# Reading a minibinder's interface with an EexN lipoprotein

A leucine sits third from the end of our target, an EexN family lipoprotein from Enterobacteriaceae, on a helical face that mixes greasy side chains with charged and polar ones. Facing it is an 83-residue minibinder. All the structures and binding effects described here come from computer prediction, and none from an experiment.

Target: MKSLKYILMGITVLTAAACNAEPEVKTAEWYMQHHDEVLAKYKECKAAQDNSYGGTGYSDDCKNVLKASNQIKDPDFIKALNKVRLEYAKEILNK

Starting binder: MTIKEKLKKILEILKELLDKGLIDADAFERYVKKLATGDADAVQEVLDELYEIVSAANGDGEDEVLIKLAELIEEFIEEVKNS

The two are predicted to dock like this:
């Protein structure tokens, strides 16, 4: 069963292609095809997740970034993502 | 070597294990959060677990990269115990 959240998000993506305002929400499927966008947004989205109450109170766009980061199987992407994970970890330890 | 410099070296070890598939992303994040507490016991737990992972992966003891990694982890274990 799809959650109401995913149904509304799916409807918004379909209709909002014409009407979507800022901030833009891209689907996880879109991020699966745009690996450089996942790498560019990973740290900010991971920080948003880590700073949210209960780990869930962050944007749907970032939820899709993080979902795609776990589903992309391209070895070159995975190696690049592990480098970004290291950089984020260094930032955490500097706090 | 400062504690911050030691922690950065431990993070490099974690990334190497992640690249080799010896730990997954969930384990990597868990270890980073333990290290971020700054608690010596938490750091010791992470290092002990990493040593066991590397030793198990190097079953016959012939992988020179894993030997060097285990030696580096062992040095950090002793430094944490003595600090």
């Amino acid at each position: 069963m799809k959650s109401l959240k995913y149904i509304l998000m799916g409807i918004t993506v379909l209709t909002a292609a014409a009407c979507n305002a800022e901030p833009e929400v891209k689907t996880a499927e879109w991020y699966m095809q745009h690996h450089d966008e996942v790498l560019a947004k990973y740290k900010e989205c991971k920080a948003a997740q880590d700073n949210s109450y209960g780990g869930t109170g962050y944007s749907d766009d970032c939820k899709n970034v993080l979902k795609a980061s776990n589903q992309i199987k391209d070895p070159d992407f995975i190696k690049a993502l592990n480098k970004v994970r290291l950089e984020y970890a260094k930032e955490i330890l500097n706090k | 070597m400062t504690i911050k410099e030691k922690l950065k070296k431990i993070l490099e070890i974690l990334k190497e294990l992640l690249d080799k598939g010896l730990i997954d992303a969930d384990a990597f994040e868990r270890y980073v959060k333990k290290l971020a507490t700054g608690d010596a016991d938490a750091v010791q737990e992470v290092l002990d677990e990493l040593y066991e992972i590397v030793s198990a992966a190097n079953g016959d003891g012939e992988d020179e990269v894993l030997i060097k990694l285990a030696e580096l982890i062992e040095e950090f274990i002793e430094e944490v115990k003595n600090s």

The binder starts out using two helices. From the first, Leu11 lies against target Leu86, Ala89, Lys90 and Leu93, Glu12 forms a salt bridge with target Lys90, and Asp19 hydrogen-bonds to target Asn82. From the second, Phe28 and Val32 flank target Ala89, and Glu29 pairs with target Lys46. Each design is compared with its parent, the best design so far.

## 1. What happens when two acids turn greasy?

With p.Glu12Ile/p.Asp19Leu, predicted affinity falls sharply. The salt bridge to target Lys90 and the hydrogen bond to target Asn82 both disappear, and neither new side chain finds a lasting partner. The binder's second helix gains a few contacts, but these apparently cannot make up for two polar links.

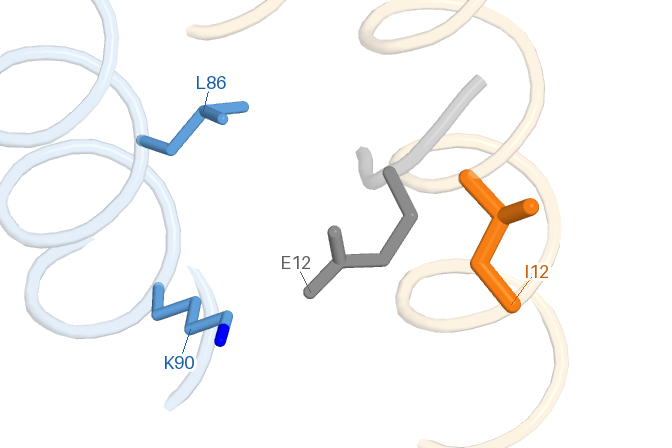
The p.Glu12Ile swap near target Leu86 and Lys90, with the old side chain gray, the new one orange and target residues blue. In every panel, a dashed line is a polar contact in that particular model; the text follows the consensus of the predictions, so the two can differ.

## 2. What if one lysine leaves and another arrives?

The p.Lys15Thr/p.Ile77Lys design is predicted to bind worse. The binder's long Lys15 lies across target Asn82, Lys83 and Leu86, whereas threonine reaches only Leu86, and binder Glu12 loses its salt bridge too. Position 77, in the fourth helix, has no regular target contact either way, though a charge there could affect the fold.

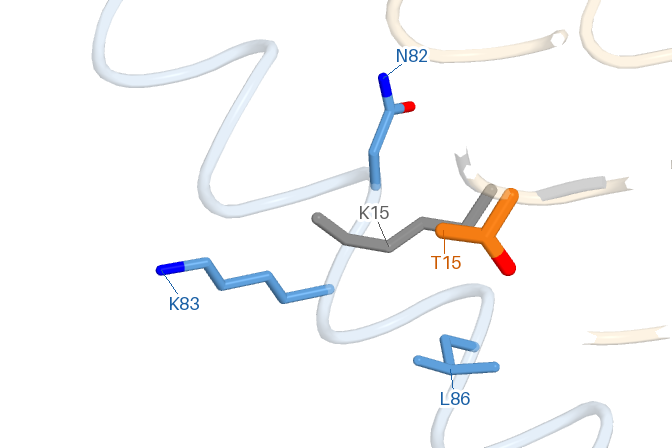
The p.Lys15Thr swap beside target Asn82, Lys83 and Leu86.

## 3. How do larger side chains fare around target Leu93?

For p.Leu7Phe/p.Ala36Val, predicted binding is essentially unchanged. Both original residues only graze the target. Phenylalanine now rests on target Leu93, and valine on Ile92 and Leu93. There seems to be room for nonpolar bulk here, but the extra contact brings no clear reward.

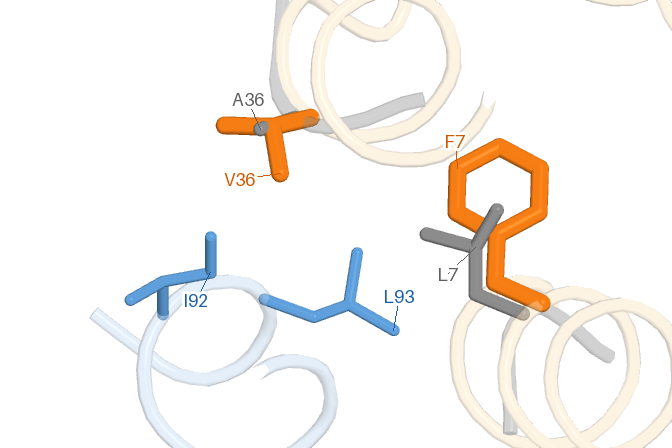
The p.Ala36Val and p.Leu7Phe swaps around target Ile92 and Leu93.

## 4. What do two new hydroxyl groups do?

Making p.Asp19Tyr/p.Val32Thr is predicted to weaken binding greatly. No reliable pose emerges, so we can reason only from the parent. Threonine would bring a polar group to where valine meets target Ala89 and Ile92, and tyrosine is much larger than the aspartate that bonds to target Asn82. Either could be responsible.

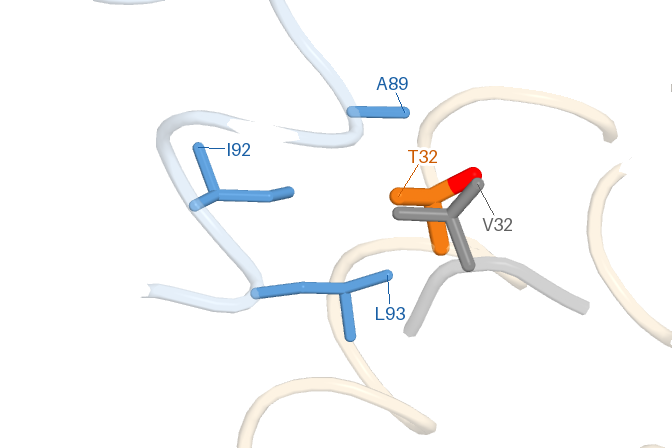
The p.Val32Thr swap near target Ala89, Ile92 and Leu93.

## 5. What about a smaller residue at 19 and a larger one at 35?

The predicted effect of p.Asp19Ser/p.Leu35Trp is strongly negative. Tryptophan settles against target Leu93, which leucine only brushes, and the second helix adds other contacts. But serine, perhaps too short, drops the hydrogen bond to target Asn82, and binder Glu12 parts from target Lys90. These are the same two links lost in design 1.

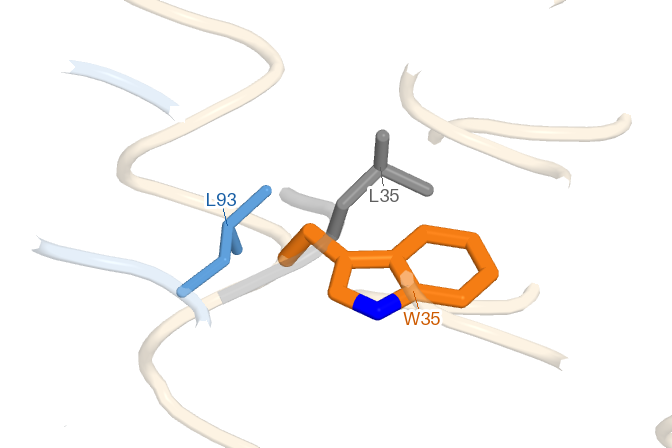
The p.Leu35Trp swap next to target Leu93.

## 6. How do isoleucine at 15 and glycine at 36 behave?

The p.Lys15Ile/p.Ala36Gly design is a poorer predicted binder. Isoleucine keeps contact with target Asn82 and Leu86 but loses Lys83, while glycine gives up a faint touch on target Ile92. Binder Glu12 again loses its salt bridge. Like threonine, isoleucine branches close to the backbone, a shape that may suit this helical position less well than a long, flexible chain.

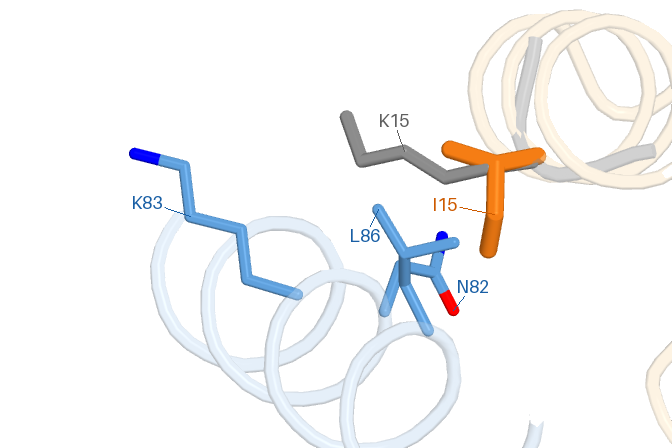
The p.Lys15Ile swap alongside target Asn82, Lys83 and Leu86.

## 7. What if both neighbors of target Asn82 are small and polar?

Predicted affinity falls steeply with p.Leu18Asn/p.Asp19Ser, and the complex has no trustworthy pose. In the parent, binder Leu18 leans on target Asn82 while Asp19 hydrogen-bonds to it. Changing both plausibly removes a nonpolar support and a polar link at once.

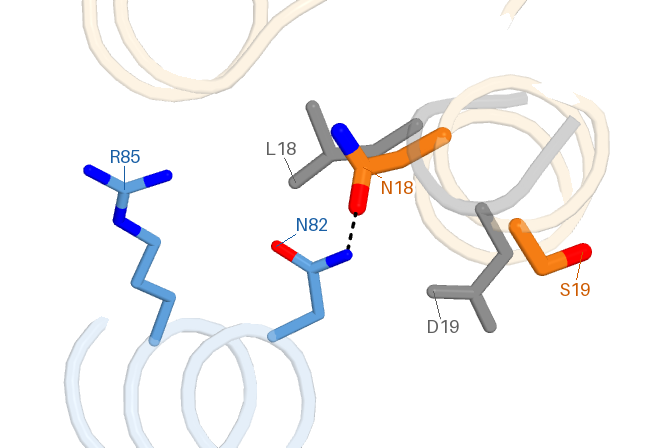
The p.Leu18Asn and p.Asp19Ser swaps near target Asn82 and Arg85.

## 8. Where do an amide at 18 and a shorter acid at 29 lead?

The p.Leu18Gln/p.Glu29Asp design is predicted to bind far worse, and its placement on the target is uncertain. Glutamine makes the side chain resting on target Asn82 polar. Aspartate keeps the charge facing target Lys46 but shortens its reach. This design alone cannot separate the two effects.

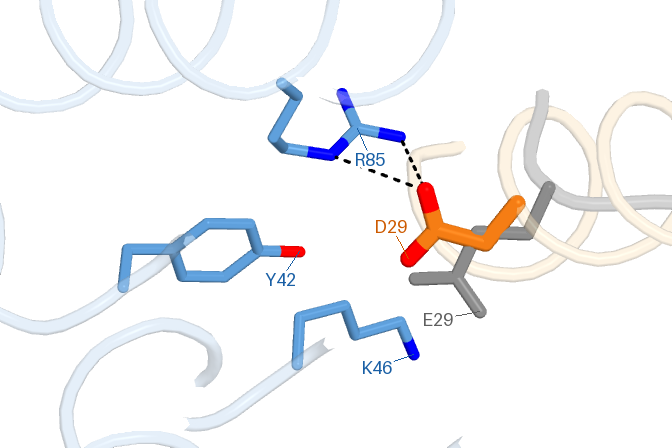
The p.Glu29Asp swap with target Tyr42, Lys46 and Arg85.

## 9. What about a shorter acid at 12 and methionine at 18?

With p.Glu12Asp/p.Leu18Met, the predicted effect is about neutral. Aspartate preserves the salt bridge to target Lys90. Methionine stays on target Asn82 and extends to Arg85, which binder Ala25 now touches too. Each swap keeps its position's chemical character, which probably explains the tolerance. The starting design remains the parent.

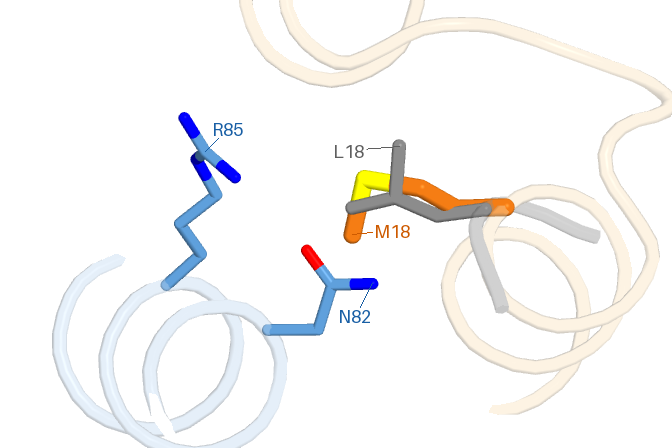
The p.Leu18Met swap beside target Asn82 and Arg85.

## 10. What happens when the aromatic ring moves along the second helix?

Introducing p.Phe28Glu/p.Val32Tyr is predicted to weaken binding severely, leaving no dependable pose. The parent's Phe28 covers target Ala89 and lies against Arg85. Glutamate might pair with that arginine, but it cannot supply the ring's nonpolar surface. Tyrosine may also be too bulky for valine's place against target Ala89 and Ile92.

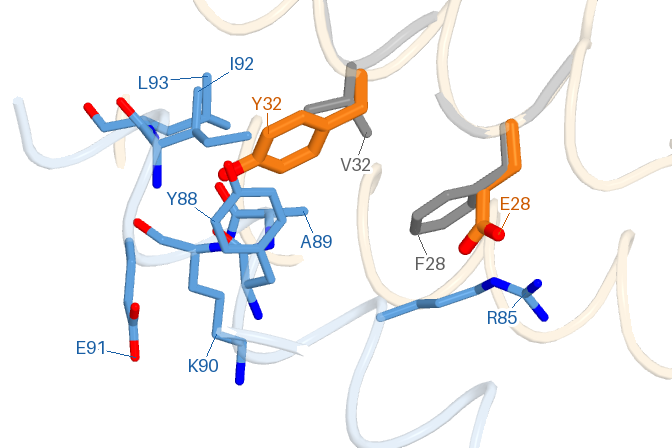
The p.Phe28Glu and p.Val32Tyr swaps laid onto the parent's pose, with target residues including Arg85, Ala89 and Ile92.

## 11. What do proline and methionine do in the second helix?

Predicted affinity falls with p.Val32Pro/p.Leu35Met. Proline still meets target Ala89 but lets go of Ile92, and it lacks the backbone hydrogen that helices use for bonding. Methionine makes fuller contact with target Leu93, and binder Ala25 and Phe28 gain contacts. Binder Glu12, however, loses its salt bridge with target Lys90.

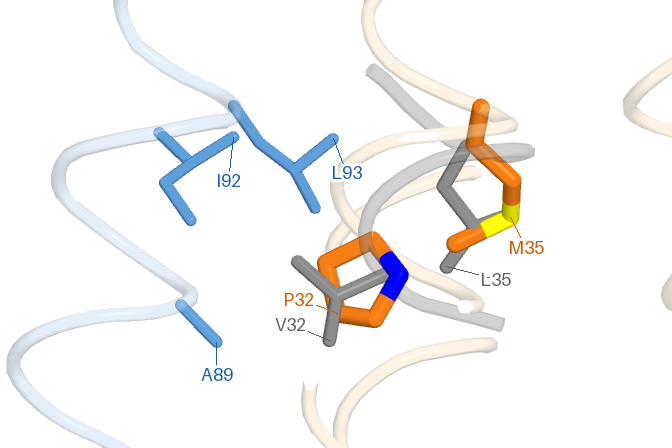
The p.Val32Pro and p.Leu35Met swaps facing target Ala89, Ile92 and Leu93.

## 12. How do methionine at 28 and asparagine at 33 compare?

The p.Phe28Met/p.Lys33Asn design is a much poorer predicted binder. The pose shifts, and methionine merely skims target Arg85, Leu86 and Ala89. Asparagine loses the lysine's light contact with target Asp50. Being nonpolar may not be enough at position 28, where a broad, rigid ring could help seat the helix.

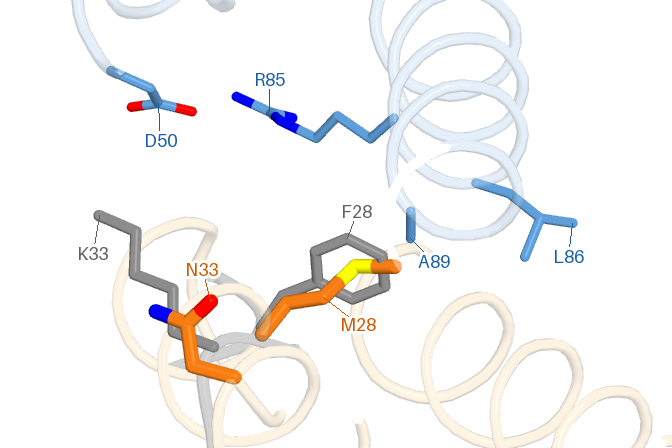
The p.Phe28Met and p.Lys33Asn swaps with target Asp50, Arg85, Leu86 and Ala89.

## 13. What comes of changing two lightly engaged residues?

For p.Lys33Asn/p.Leu35Asp, the predicted effect is heavily negative, with no credible pose. The parent's faint contacts, Lys33 with target Asp50 and Leu35 with target Leu93, hardly account for that. Aspartate may put a charge into greasy surroundings or disturb the binder's fold, though p.Lys33Asn is common to this design and the previous one.

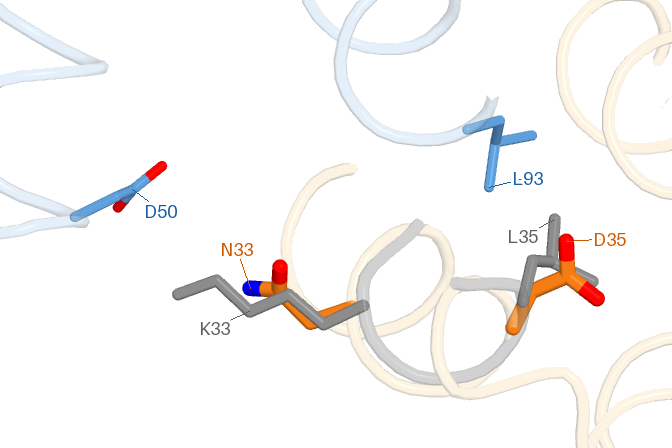
The p.Lys33Asn and p.Leu35Asp swaps laid onto the parent's pose, near target Asp50 and Leu93.

## 14. How does the first helix respond to added bulk?

The p.Lys8Arg/p.Leu11Phe design is predicted to bind much worse and cannot be placed with confidence. Arginine keeps the charge of a lysine that only grazes target Asn94. Phenylalanine is the likelier cause, since binder Leu11 already sits among target Leu86, Ala89, Lys90 and Leu93, where a ring may not fit.

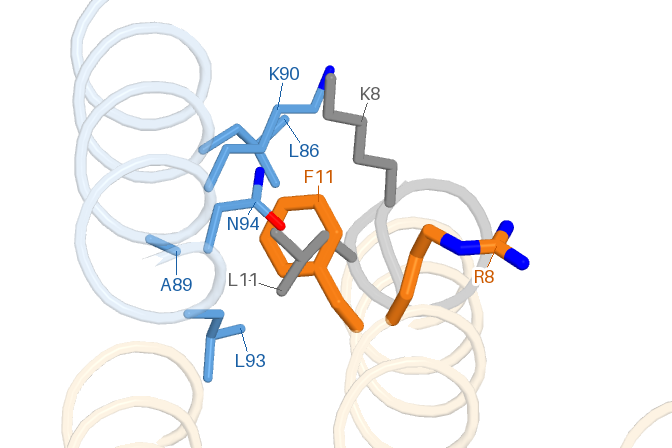
The p.Leu11Phe and p.Lys8Arg swaps against target Leu86, Ala89, Lys90, Leu93 and Asn94.

## 15. What about glycine at 14 with aspartate at 29?

The p.Leu14Gly/p.Glu29Asp design is predicted to bind better and becomes the parent. Aspartate retains the salt bridge to target Lys46, which points to glutamine as the likelier problem in design 8.

Position 14 has no lasting target contact before or after, yet contacts along its helix change. Binder Lys8 and Glu12 now lie against target Lys90, Glu12 also reaches target Leu86, and binder Leu11 leaves Lys90. Removing the leucine may let the helix resettle, though neither swap is tested alone.

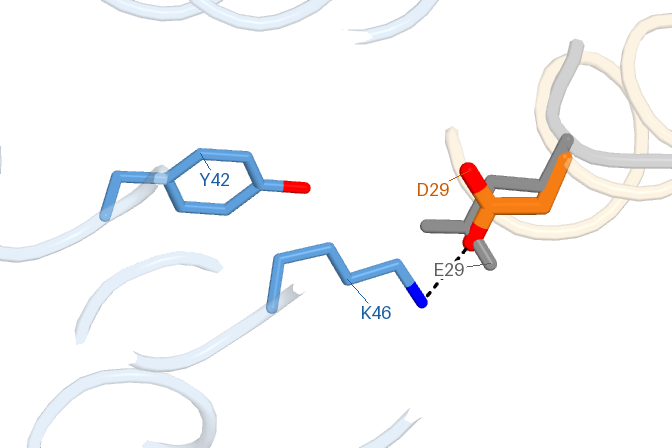
The p.Glu29Asp swap near target Tyr42 and Lys46.

## 16. What about alanine at 11 with methionine at 18?

Predicted affinity rises with p.Leu11Ala/p.Leu18Met, and both swaps carry forward into the new parent. Alanine only brushes target Leu86, Ala89 and Leu93, giving up leucine's firmer contact with the last two. In exchange, binder Lys4 and Lys8 settle against target Asn94, and binder Leu7 against target Leu93. A smaller residue may let the helix approach more closely.

Methionine again adds target Arg85 to its contact with Asn82. It brought no net gain in design 9, but the parent and partner swap differed there, so the credit stays with the pair.

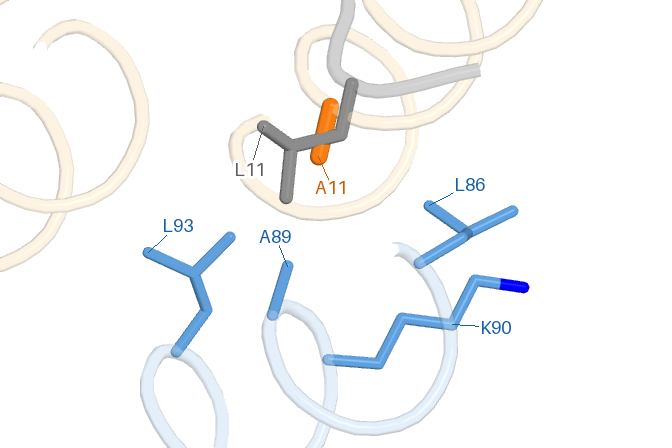
The p.Leu11Ala swap facing target Leu86, Ala89, Lys90 and Leu93.

## 17. What if positions 7 and 8 trade chemical character?

The predicted effect of p.Leu7Arg/p.Lys8Leu is negative. Arginine still touches target Leu93, but brings a charge to a greasy contact. Leucine at 8 lies against target Lys90 and Leu93, yet cannot make the lysine's hydrogen bond to target Asn94. The parent's arrangement seems the better chemical match.

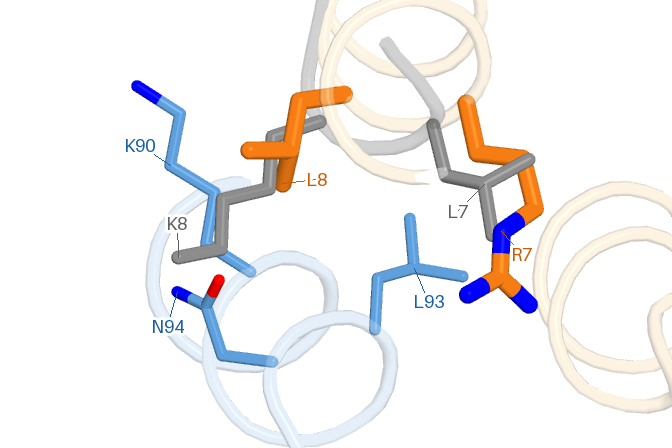
The p.Lys8Leu and p.Leu7Arg swaps by target Lys90, Leu93 and Asn94.

## 18. How much does charge matter around target Asn82?

Predicted affinity holds roughly steady with p.Lys15Glu/p.Asp19Asn. Glutamate lies against target Asn82 and Leu86 just as lysine does, and asparagine keeps the hydrogen bond to Asn82. This suggests that shape matters more than charge at 15, and that 19 needs a hydrogen-bonding group of about aspartate's reach. The parent stays.

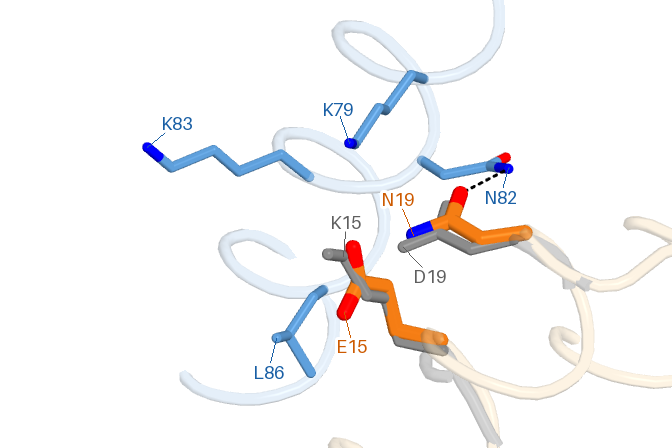
The p.Lys15Glu and p.Asp19Asn swaps with target Lys79, Asn82, Lys83 and Leu86.

## 19. What do histidines do at positions 4 and 29?

The p.Lys4His/p.Asp29His design is predicted to bind about as well as the parent, which is kept. His4 hydrogen-bonds to the backbone of target Leu93 instead of Asn94. His29 trades the salt bridge with target Lys46 for simple contact, but hydrogen-bonds to target Asp50, whose charge opposes the parent's aspartate. Binder Lys33 also no longer sits near the like-charged Lys46. The gains and losses may cancel.

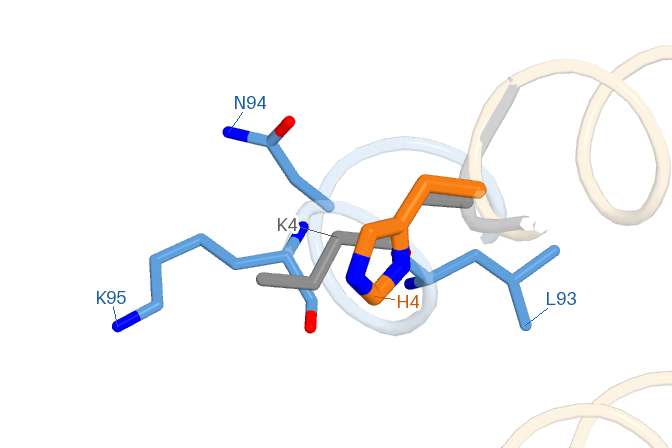
The p.Lys4His swap near target Leu93, Asn94 and Lys95.

## What does this target want?

The best design overall is design 16, carrying p.Leu11Ala/p.Leu14Gly/p.Leu18Met/p.Glu29Asp. It is predicted to bind far better than the starting binder, with a confidently modelled interface.

Final binder: MTIKEKLKKIAEIGKELMDKGLIDADAFDRYVKKLATGDADAVQEVLDELYEIVSAANGDGEDEVLIKLAELIEEFIEEVKNS

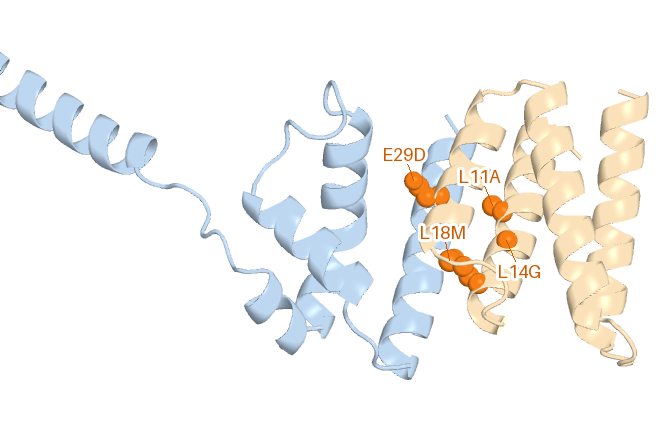
The whole final complex, with the target pale blue, the binder pale orange and the side chains that differ from the start as orange spheres.

Because the swaps came in pairs, preferences at single positions are inferences. The predictions favor a nonpolar center on the binder: Phe28 over target Arg85, Leu86 and Ala89, Val32 against target Ala89 and Ile92, and leucines at 7 and 35 on target Leu93. Leucine or methionine suits position 18, next to target Asn82. Small residues at 11 and 14 accompany the predicted gains.

Around that center, they favor an acid at binder position 12 for target Lys90, aspartate or asparagine at 19 for target Asn82, and Lys8 for target Asn94. Position 15 suits a long, flexible chain of either charge, and Lys33 pairs with target Asp50. Positions 4 and 29 are more forgiving, accepting histidine.

The predictions argue against a ring at binder position 11, early-branching side chains at 15, polar residues at 18 or 32, proline at 32, charges at 7 or 35, and losing the ring at 28. Extra greasy contact is a poor predicted trade for the polar links to target Asn82 and Lys90.